# Side-chain replacements in a nanobody against a DUF2789 protein

The nanobody studied here covers a patch of helices and adjoining loops on a DUF2789 domain-containing protein from Pseudomonadota. This surface mixes aromatic and small nonpolar side chains with amides and an acidic glutamate.

Target sequence: MYTDSFDLRALFDQLGLESSAAAIECFCAQNKLPDGLPLHKAAFWSEHQSRFLREEIACDAAWAPVVDELNALLRGSPEDTDACRI

Starting nanobody: EVQLVESGGGVVQPGGSLRLSCAASGFILRYAVMYWYRQAAGIERELIARIQPGAPPEYVDSVKGRFTISRDNSENTMYLQMNSLRAEDTGLYYCAKASYDRYGGAVDIWGQGTLVTVSS

This is the structural model for those sequences.
């Protein structure tokens, strides 16, 4: 982990996901997290992604604003954006 | 509206191969968690394969090495290549998309299924 950047793009890169603004928006519109479930426990993570979020990201205060942003996107309405249109 | 349509089922001899298709509309398939299930007569549906963004596909032991899931993003279609088919693979095959209600609760969306019959 040798990045100075703490934004959603960087987090998605670290998770091995497509990280363009449109890809992030579409991922978060199509995959939702129920209230009360911690981010790392979402069913759409692999075991590696879940462990990374729990052990490396959740413990790092520099990531906290990005984690808050991701939680908000994943817990919002399932209504789609234009980024997810086929 | 999210829709899934399976096709490619048929009758094959043991040892044969089939390629199933799952055509998706209403969402972008490559950003979704997708499944293949099968159901033999009188038995509960069995998850057999899963694919998700950012991770390799996962398979149950009974099909590992014989079945391969893949995606064609330009066609918004998922495939299941089934090789070395056995009589116990006979059943109705469904694709499914992980979906969510407004509170984030799991609500999977299913296709109608395509029938695979393996008989001599």
């Amino acid at each position: 982990m040798y990045t100075d950047s703490f934004d959603l793009r960087a987090l998605f890169d670290q998770l091995g996901l497509e990280s363009s603004a449109a890809a992030i928006e579409c991922f978060c519109a199509q995959n939702k997290l129920p209230d009360g479930l911690p981010l790392h426990k979402a069913a759409f993570w692999s075991e590696h992604q879940s462990r990374f979020l729990r052990e490396e990201i959740a413990c790092d205060a520099a990531w906290a604003p990005v984690v808050d942003e991701l939680n908000a996107l994943l817990r919002g309405s399932p209504e789609d954006t234009d980024a997810c249109r086929i | 509206e999210v829709q899934l349509v399976e096709s490619g089922g048929g009758v094959v001899q043991p040892g044969g191969s089939l390629r199933l298709s799952c055509a998706a509309s209403g969402f972008i398939l490559r950003y979704a968690v997708m499944y293949w299930y099968r159901q033999a007569a009188g038995i509960e549906r069995e998850l057999i394969a899963r694919i998700q963004p950012g991770a390799p596909p996962e398979y149950v032991d009974s099909v590992k090495g014989r079945f391969t899931i893949s995606r064609d993003n330009s066609e918004n279609t998922m495939y299941l290549q089934m090789n070395s088919l056995r009589a116990e693979d006979t059943g109705l095959y469904y694709c499914a998309k992980a979906s969510y209600d407004r509170y984030g609760g799991a609500v999977d969306i299913w296709g109608q299924g395509t029938l695979v019959t393996v008989s001599s």

Numbering is sequential along each chain and follows no antibody scheme. All structures and binding outcomes are computed rather than measured. Each variant is built on, and compared with, the best design so far, called the reference.

## 1. A32H

Binder Ala32, in CDR1, grazes target Gln30. With histidine, the nanobody is predicted to bind far worse. No reliable pose emerges, possibly because the ring needs more room than this position offers.

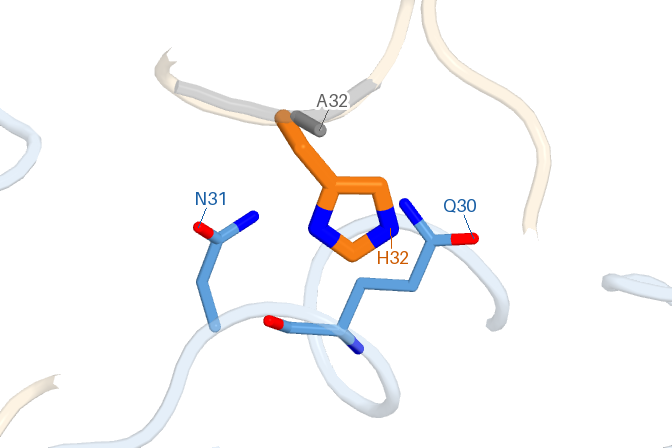
A32H overlaid on the reference pose near target Gln30 and Asn31, with the old side chain gray, the new orange and target residues blue. Each close-up shows one of several predicted models, with close polar atoms joined by dashes; the discussion ignores those that don't recur across predictions.

## 2. Q52Y, K97L

In CDR2, Gln52 hydrogen-bonds to the backbone of target Phe44 and rests against Ser46, while Lys97 in CDR3 brushes target Gln30. The variant is more likely to bind, by the model, and becomes the reference.

Tyr52 lies against target Phe44, Trp45 and Ser46, and Leu97 makes no lasting contact. Binder Tyr31 gains target Phe27, although binder Arg50 loses its bond to target Ala43 and binder Tyr100 leaves target Gln30 and Asn31. Aromatic packing may outweigh these losses, but neither replacement is tested alone.

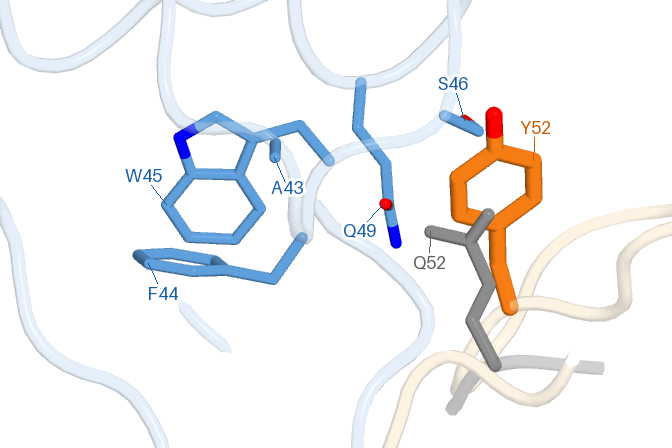
Q52Y beside target Phe44, Trp45 and Ser46.

## 3. Y100N

Tyr100 in CDR3 leans on target Lys32 and Pro78. Asparagine makes binding much less likely, by the model, and leaves the pose uncertain. A short amide probably cannot supply the ring's broad packing surface.

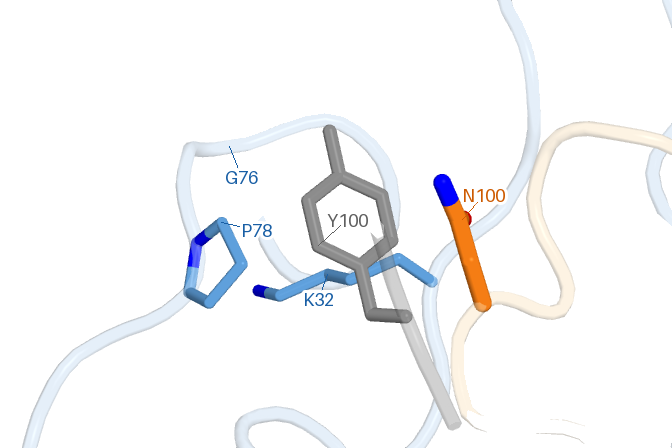
Y100N overlaid on the reference pose near target Lys32 and Pro78.

## 4. F27Q, Y52I, E58M, Y103W

Binder Phe27 contacts target Gln30, and binder Tyr52 covers target Phe44 to Ser46. Glu58 in CDR2 has no regular partner, and Tyr103 in CDR3 skims target Pro34. Predicted binding is far worse, with no dependable pose. Removing two contacting rings is a plausible, though unisolated, cause.

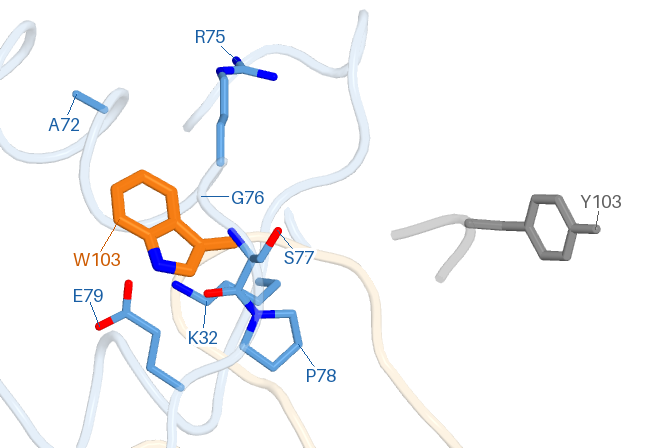
Y103W overlaid on the reference pose near target Lys32, Arg75 and Pro78.

## 5. Y31H, Y52Q, A55G, Y100R

Tyr31 in CDR1 nestles against target Glu18, Ala23, Cys26 and Phe27, with a hydrogen bond to Glu18 and a backbone bond to Asn31. Binder Tyr52 and Tyr100 pack as before, and binder Ala55 grazes target Ser46 and Gln49. The model finds this variant much less likely to bind and cannot place it reliably. Giving up three interface tyrosines probably costs too much packing.

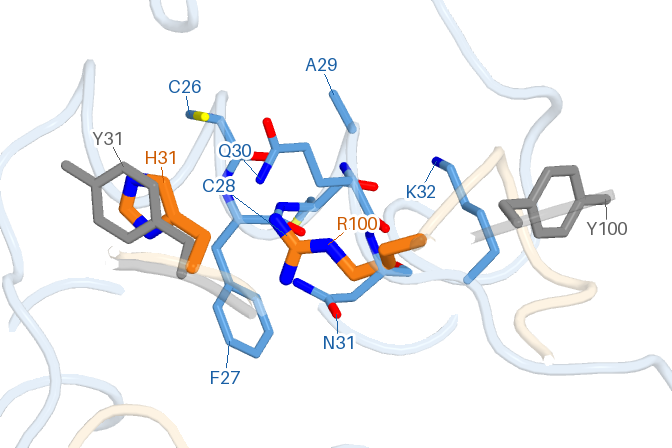
Y31H and Y100R overlaid on the reference pose along target Cys26 to Lys32.

## 6. I28N

Ile28 in CDR1 sits against target Cys26, Cys84 and Ile86 and makes a backbone hydrogen bond to Gln30. This replacement is predicted to bind far worse. No convincing complex forms, suggesting that a polar amide suits these nonpolar neighbours poorly.

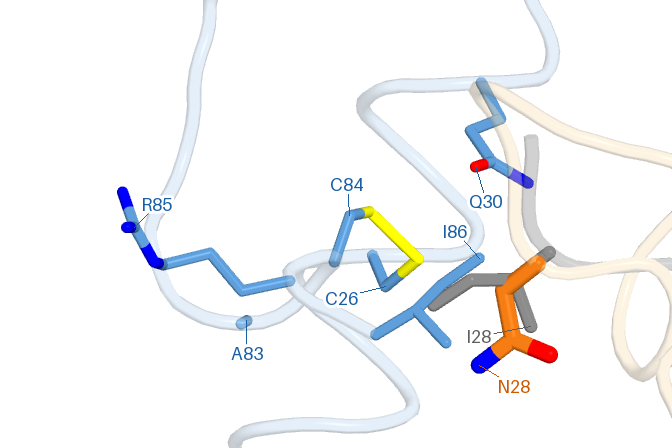
I28N overlaid on the reference pose near target Cys26, Cys84 and Ile86.

## 7. R30N, Y52I, P53L, Y100K

Binder Arg30 forms a salt bridge with target Glu18, and binder Pro53 a backbone hydrogen bond with target Gln49. The two tyrosines lie near target Trp45 and Lys32. Binding becomes much less likely, by the model, and the pose is unresolved. Loss of the charge pair and of both rings may each contribute.

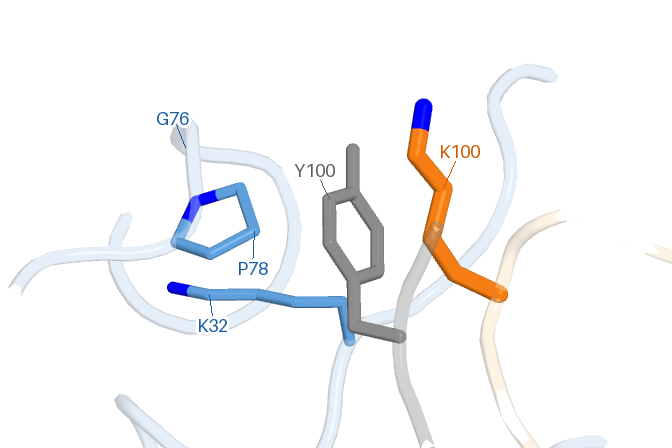
Y100K overlaid on the reference pose near target Lys32 and Pro78.

## 8. G54S, A55P, D101G, G104S

In CDR2, Gly54 lightly touches target Leu15 to Leu17 and Gln49, and Ala55 brushes target Ser46 and Gln49. In CDR3, Asp101 has no stable partner and Gly104 grazes target Pro34. The variant is predicted to bind far worse and lacks a reliable pose. Such faint contacts do not explain this; altered loop geometry might.

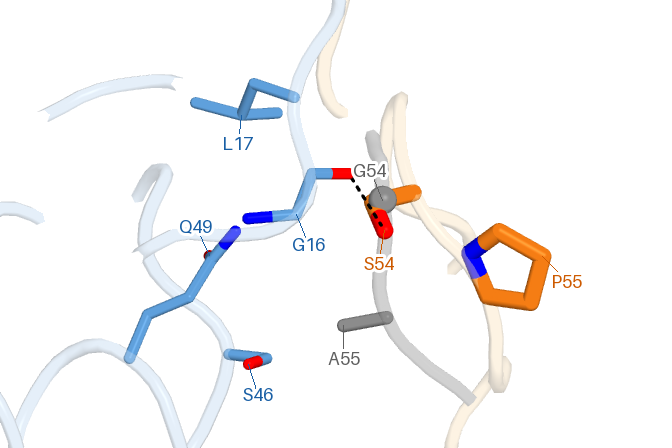
G54S and A55P near target Gly16, Leu17, Ser46 and Gln49.

## 9. I28L, P53V, A106P, D108L

Binder Ile28 occupies the patch around target Cys84, and binder Pro53 offers only its backbone bond to target Gln49. Ala106 and Asp108 in CDR3 lack regular partners. Predicted binding is better, and all four replacements enter the reference.

Leu28 and Val53 preserve their positions' backbone bonds. Leu28 packs only against target Cys84, whereas Val53 adds target Leu17 and Phe27, a plausible hydrophobic gain. Binder Pro106 and Leu108 remain unengaged. Binder Tyr100 trades target Lys32 for a hydrogen bond to the Ala43 backbone, and binder Tyr31 loses its packing with target Glu18.

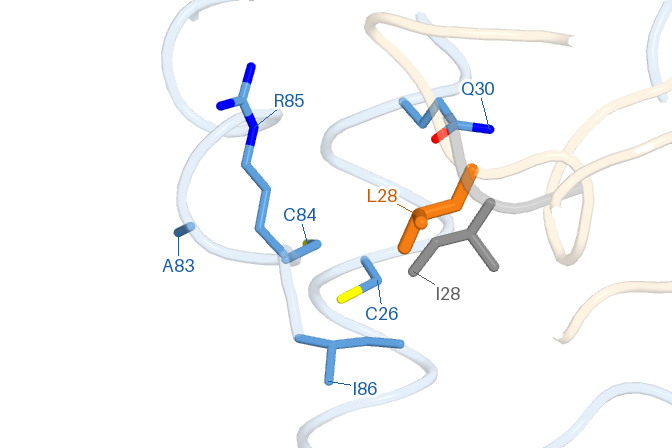
I28L near target Cys26, Gln30, Cys84 and Ile86.

## 10. L28Y, Y31L

Binder Leu28 contacts target Gln30 and Cys84, while binder Tyr31 bonds to target Glu18 and covers Ala23, Cys26 and Phe27. Swapping them makes binding far less likely, by the model, with no trustworthy pose. Leucine lacks the hydrogen-bonding hydroxyl, and tyrosine may crowd position 28.

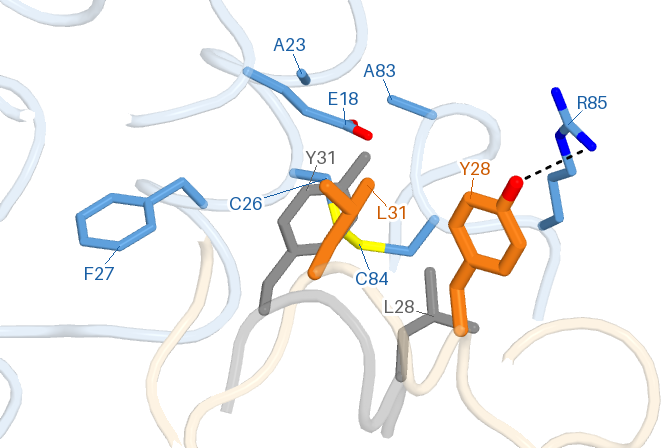
Y31L and L28Y near target Glu18, Cys26, Phe27 and Cys84.

## 11. V33P, S99T, R102E, G104Y

Val33 in CDR1 rests on target Phe44. Of the three CDR3 residues, only Gly104 grazes the target, at Pro34. The variant is predicted to bind far worse.

Pro33 still meets target Phe44, Glu102 hydrogen-bonds to target Ser77, and binder Pro106 gains target Pro34, while Thr99 and Tyr104 find no partner. However, binder Tyr31 loses target Phe27, and binder Tyr100 its bond to target Ala43. The replacements may therefore act indirectly, by displacing neighbouring residues.

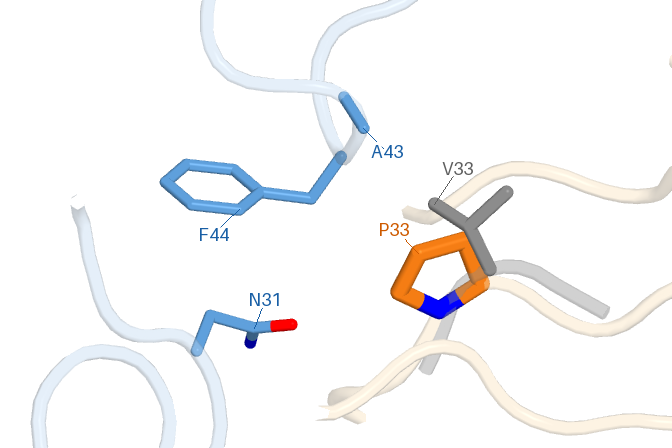
V33P near target Asn31, Ala43 and Phe44.

## 12. Y31N, Y100L

Binder Tyr31 spans target Glu18, Ala23, Cys26 and Phe27. Binder Tyr100 now lies against target Pro34 and Leu37 and bonds to the Ala43 backbone. By the model, the variant is much less likely to bind. Its placement is uncertain, probably because neither new side chain combines a ring with a far-reaching hydroxyl.

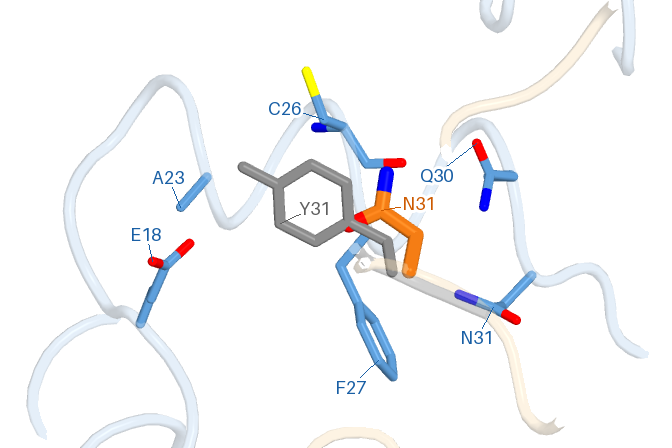
Y31N overlaid on the reference pose near target Glu18, Ala23, Cys26 and Phe27.

## 13. F27L

Binder Phe27, in CDR1, now only brushes target Gln30. Predicted binding is essentially unchanged, so the reference keeps phenylalanine. Leu27 lightly touches target Gln30 and Arg85, consistent with a peripheral position that accepts either hydrophobic residue.

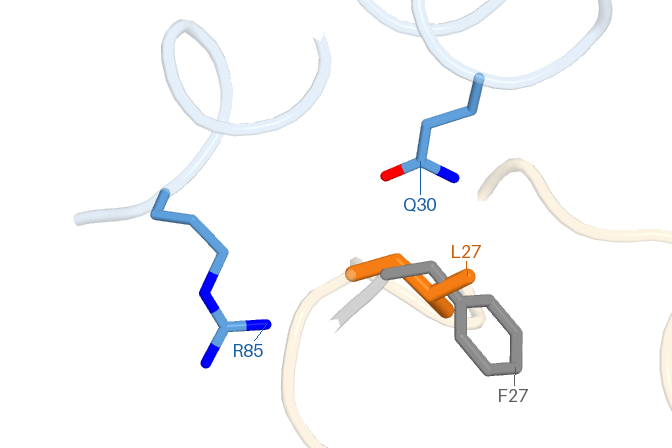
Binder F27L beside target Gln30 and Arg85.

## 14. Y31V, A32Y

Binder Tyr31 holds its site between target Glu18 and Phe27, and binder Ala32 grazes target Gln30. Shifting the tyrosine along by one residue gives far worse predicted binding and no settled pose. Valine probably underfills the site, while bulk at position 32 may clash, as suspected for histidine.

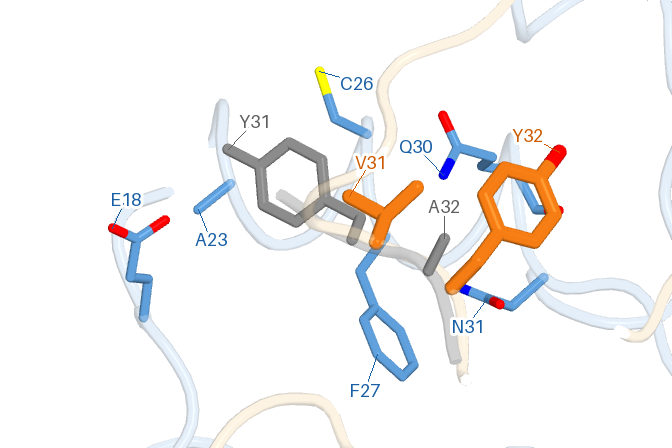
Y31V and A32Y overlaid on the reference pose near target Glu18, Phe27 and Gln30.

## 15. V53P

Val53 in CDR2 contacts target Leu17 and Phe27 and makes a backbone bond to Gln49. Restoring proline alone leaves the nanobody much less likely to bind, by the model, and without a reliable pose. This supports a contribution from valine's packing in variant 9. Earlier references dock with proline, however, so the penalty appears to depend on context.

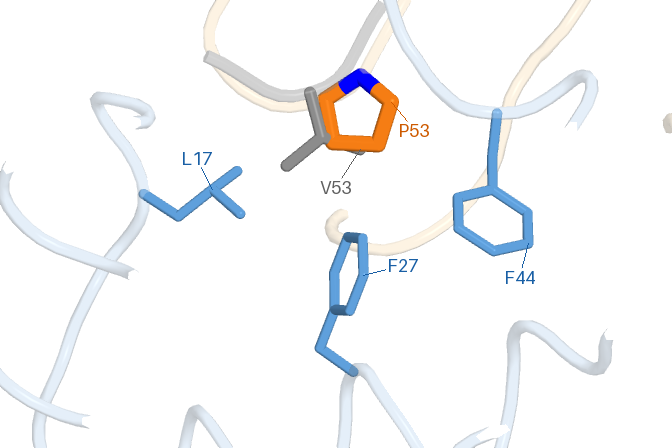
V53P overlaid on the reference pose near target Leu17, Phe27 and Phe44.

## 16. A98Q

Ala98 in CDR3 has no consistent contact with the target. With glutamine, the nanobody is predicted to bind far better, and this variant becomes the reference.

Gln98 reaches target Ala43. Binder Tyr100 leaves target Pro34 and Ala43 to lie against Gln30 and Asn31, hydrogen-bonding to the latter. The longer side chain seems both to fill a gap and to redirect its aromatic neighbour.

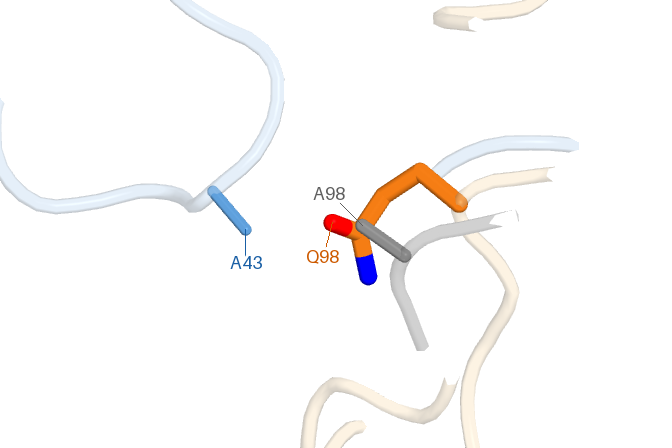
A98Q beside target Ala43.

## 17. Y52Q, V53P, Y103S, G104L

In CDR2, Tyr52 covers target Trp45 and Ser46, and Val53 covers target Leu17 and Phe27. Binder Tyr103 and Gly104 skim the target loop around Pro34. The variant is predicted to bind worse and is not carried forward.

Gln52 merely grazes target Ser46, Pro53 keeps only the backbone bond, and Ser103 and Leu104 lack partners. Binder Arg50 regains its bond to target Ala43, while binder Tyr100 slips from target Gln30 and Asn31 to Pro34. Reduced packing by both loops is a likely cause.

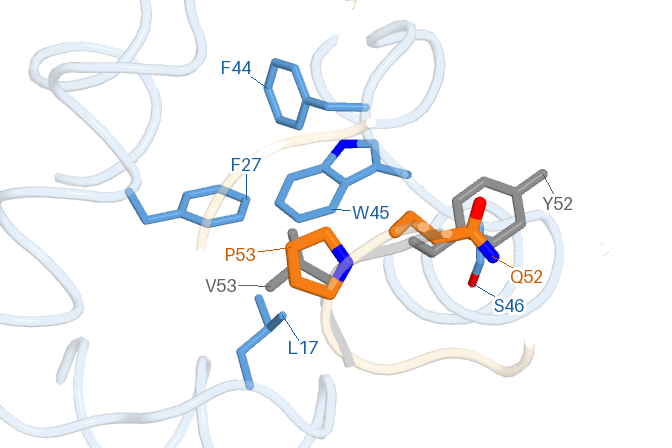
V53P and Y52Q near target Leu17, Phe27, Trp45 and Ser46.

## What the target asks of a binder

The best design is variant 16, which carries I28L, Q52Y, P53V, K97L, A98Q, A106P and D108L. Its interface is confidently modelled, and it is predicted to bind far better than the starting nanobody.

Final sequence: EVQLVESGGGVVQPGGSLRLSCAASGFLLRYAVMYWYRQAAGIERELIARIYVGAPPEYVDSVKGRFTISRDNSENTMYLQMNSLRAEDTGLYYCALQSYDRYGGPVLIWGQGTLVTVSS

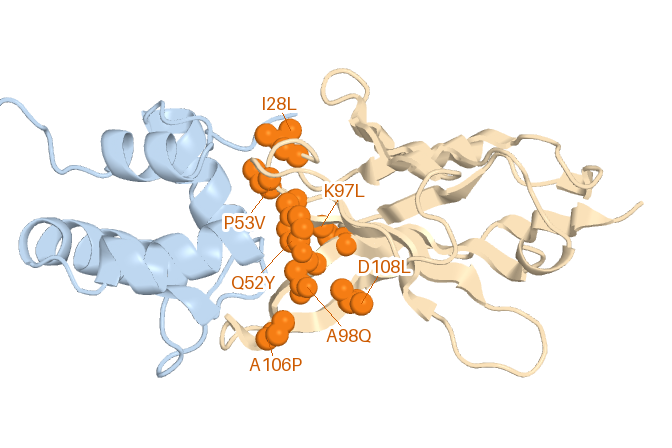
The final complex, with the target pale blue, the binder pale orange and side chains that differ from the start as orange spheres.

In CDR1, the predictions favor an aliphatic residue at position 28 against target Cys26, Cys84 and Ile86. They also favor keeping Arg30 paired with target Glu18, Tyr31 bonded to that glutamate and lying across target Ala23, Cys26 and Phe27, and Val33 on target Phe44, although these three binder residues are only replaced alongside others.

In CDR2, the preferred pair is tyrosine at 52, over target Trp45 and Ser46, and valine at 53, against target Leu17 and Phe27. In CDR3, it is glutamine at 98, reaching target Ala43, and tyrosine at 100, covering target Gln30 to Lys32 and Phe44.

The predictions argue against a short amide at binder position 28 or 100, bulk at 32, proline at 53, and removing several interface rings together.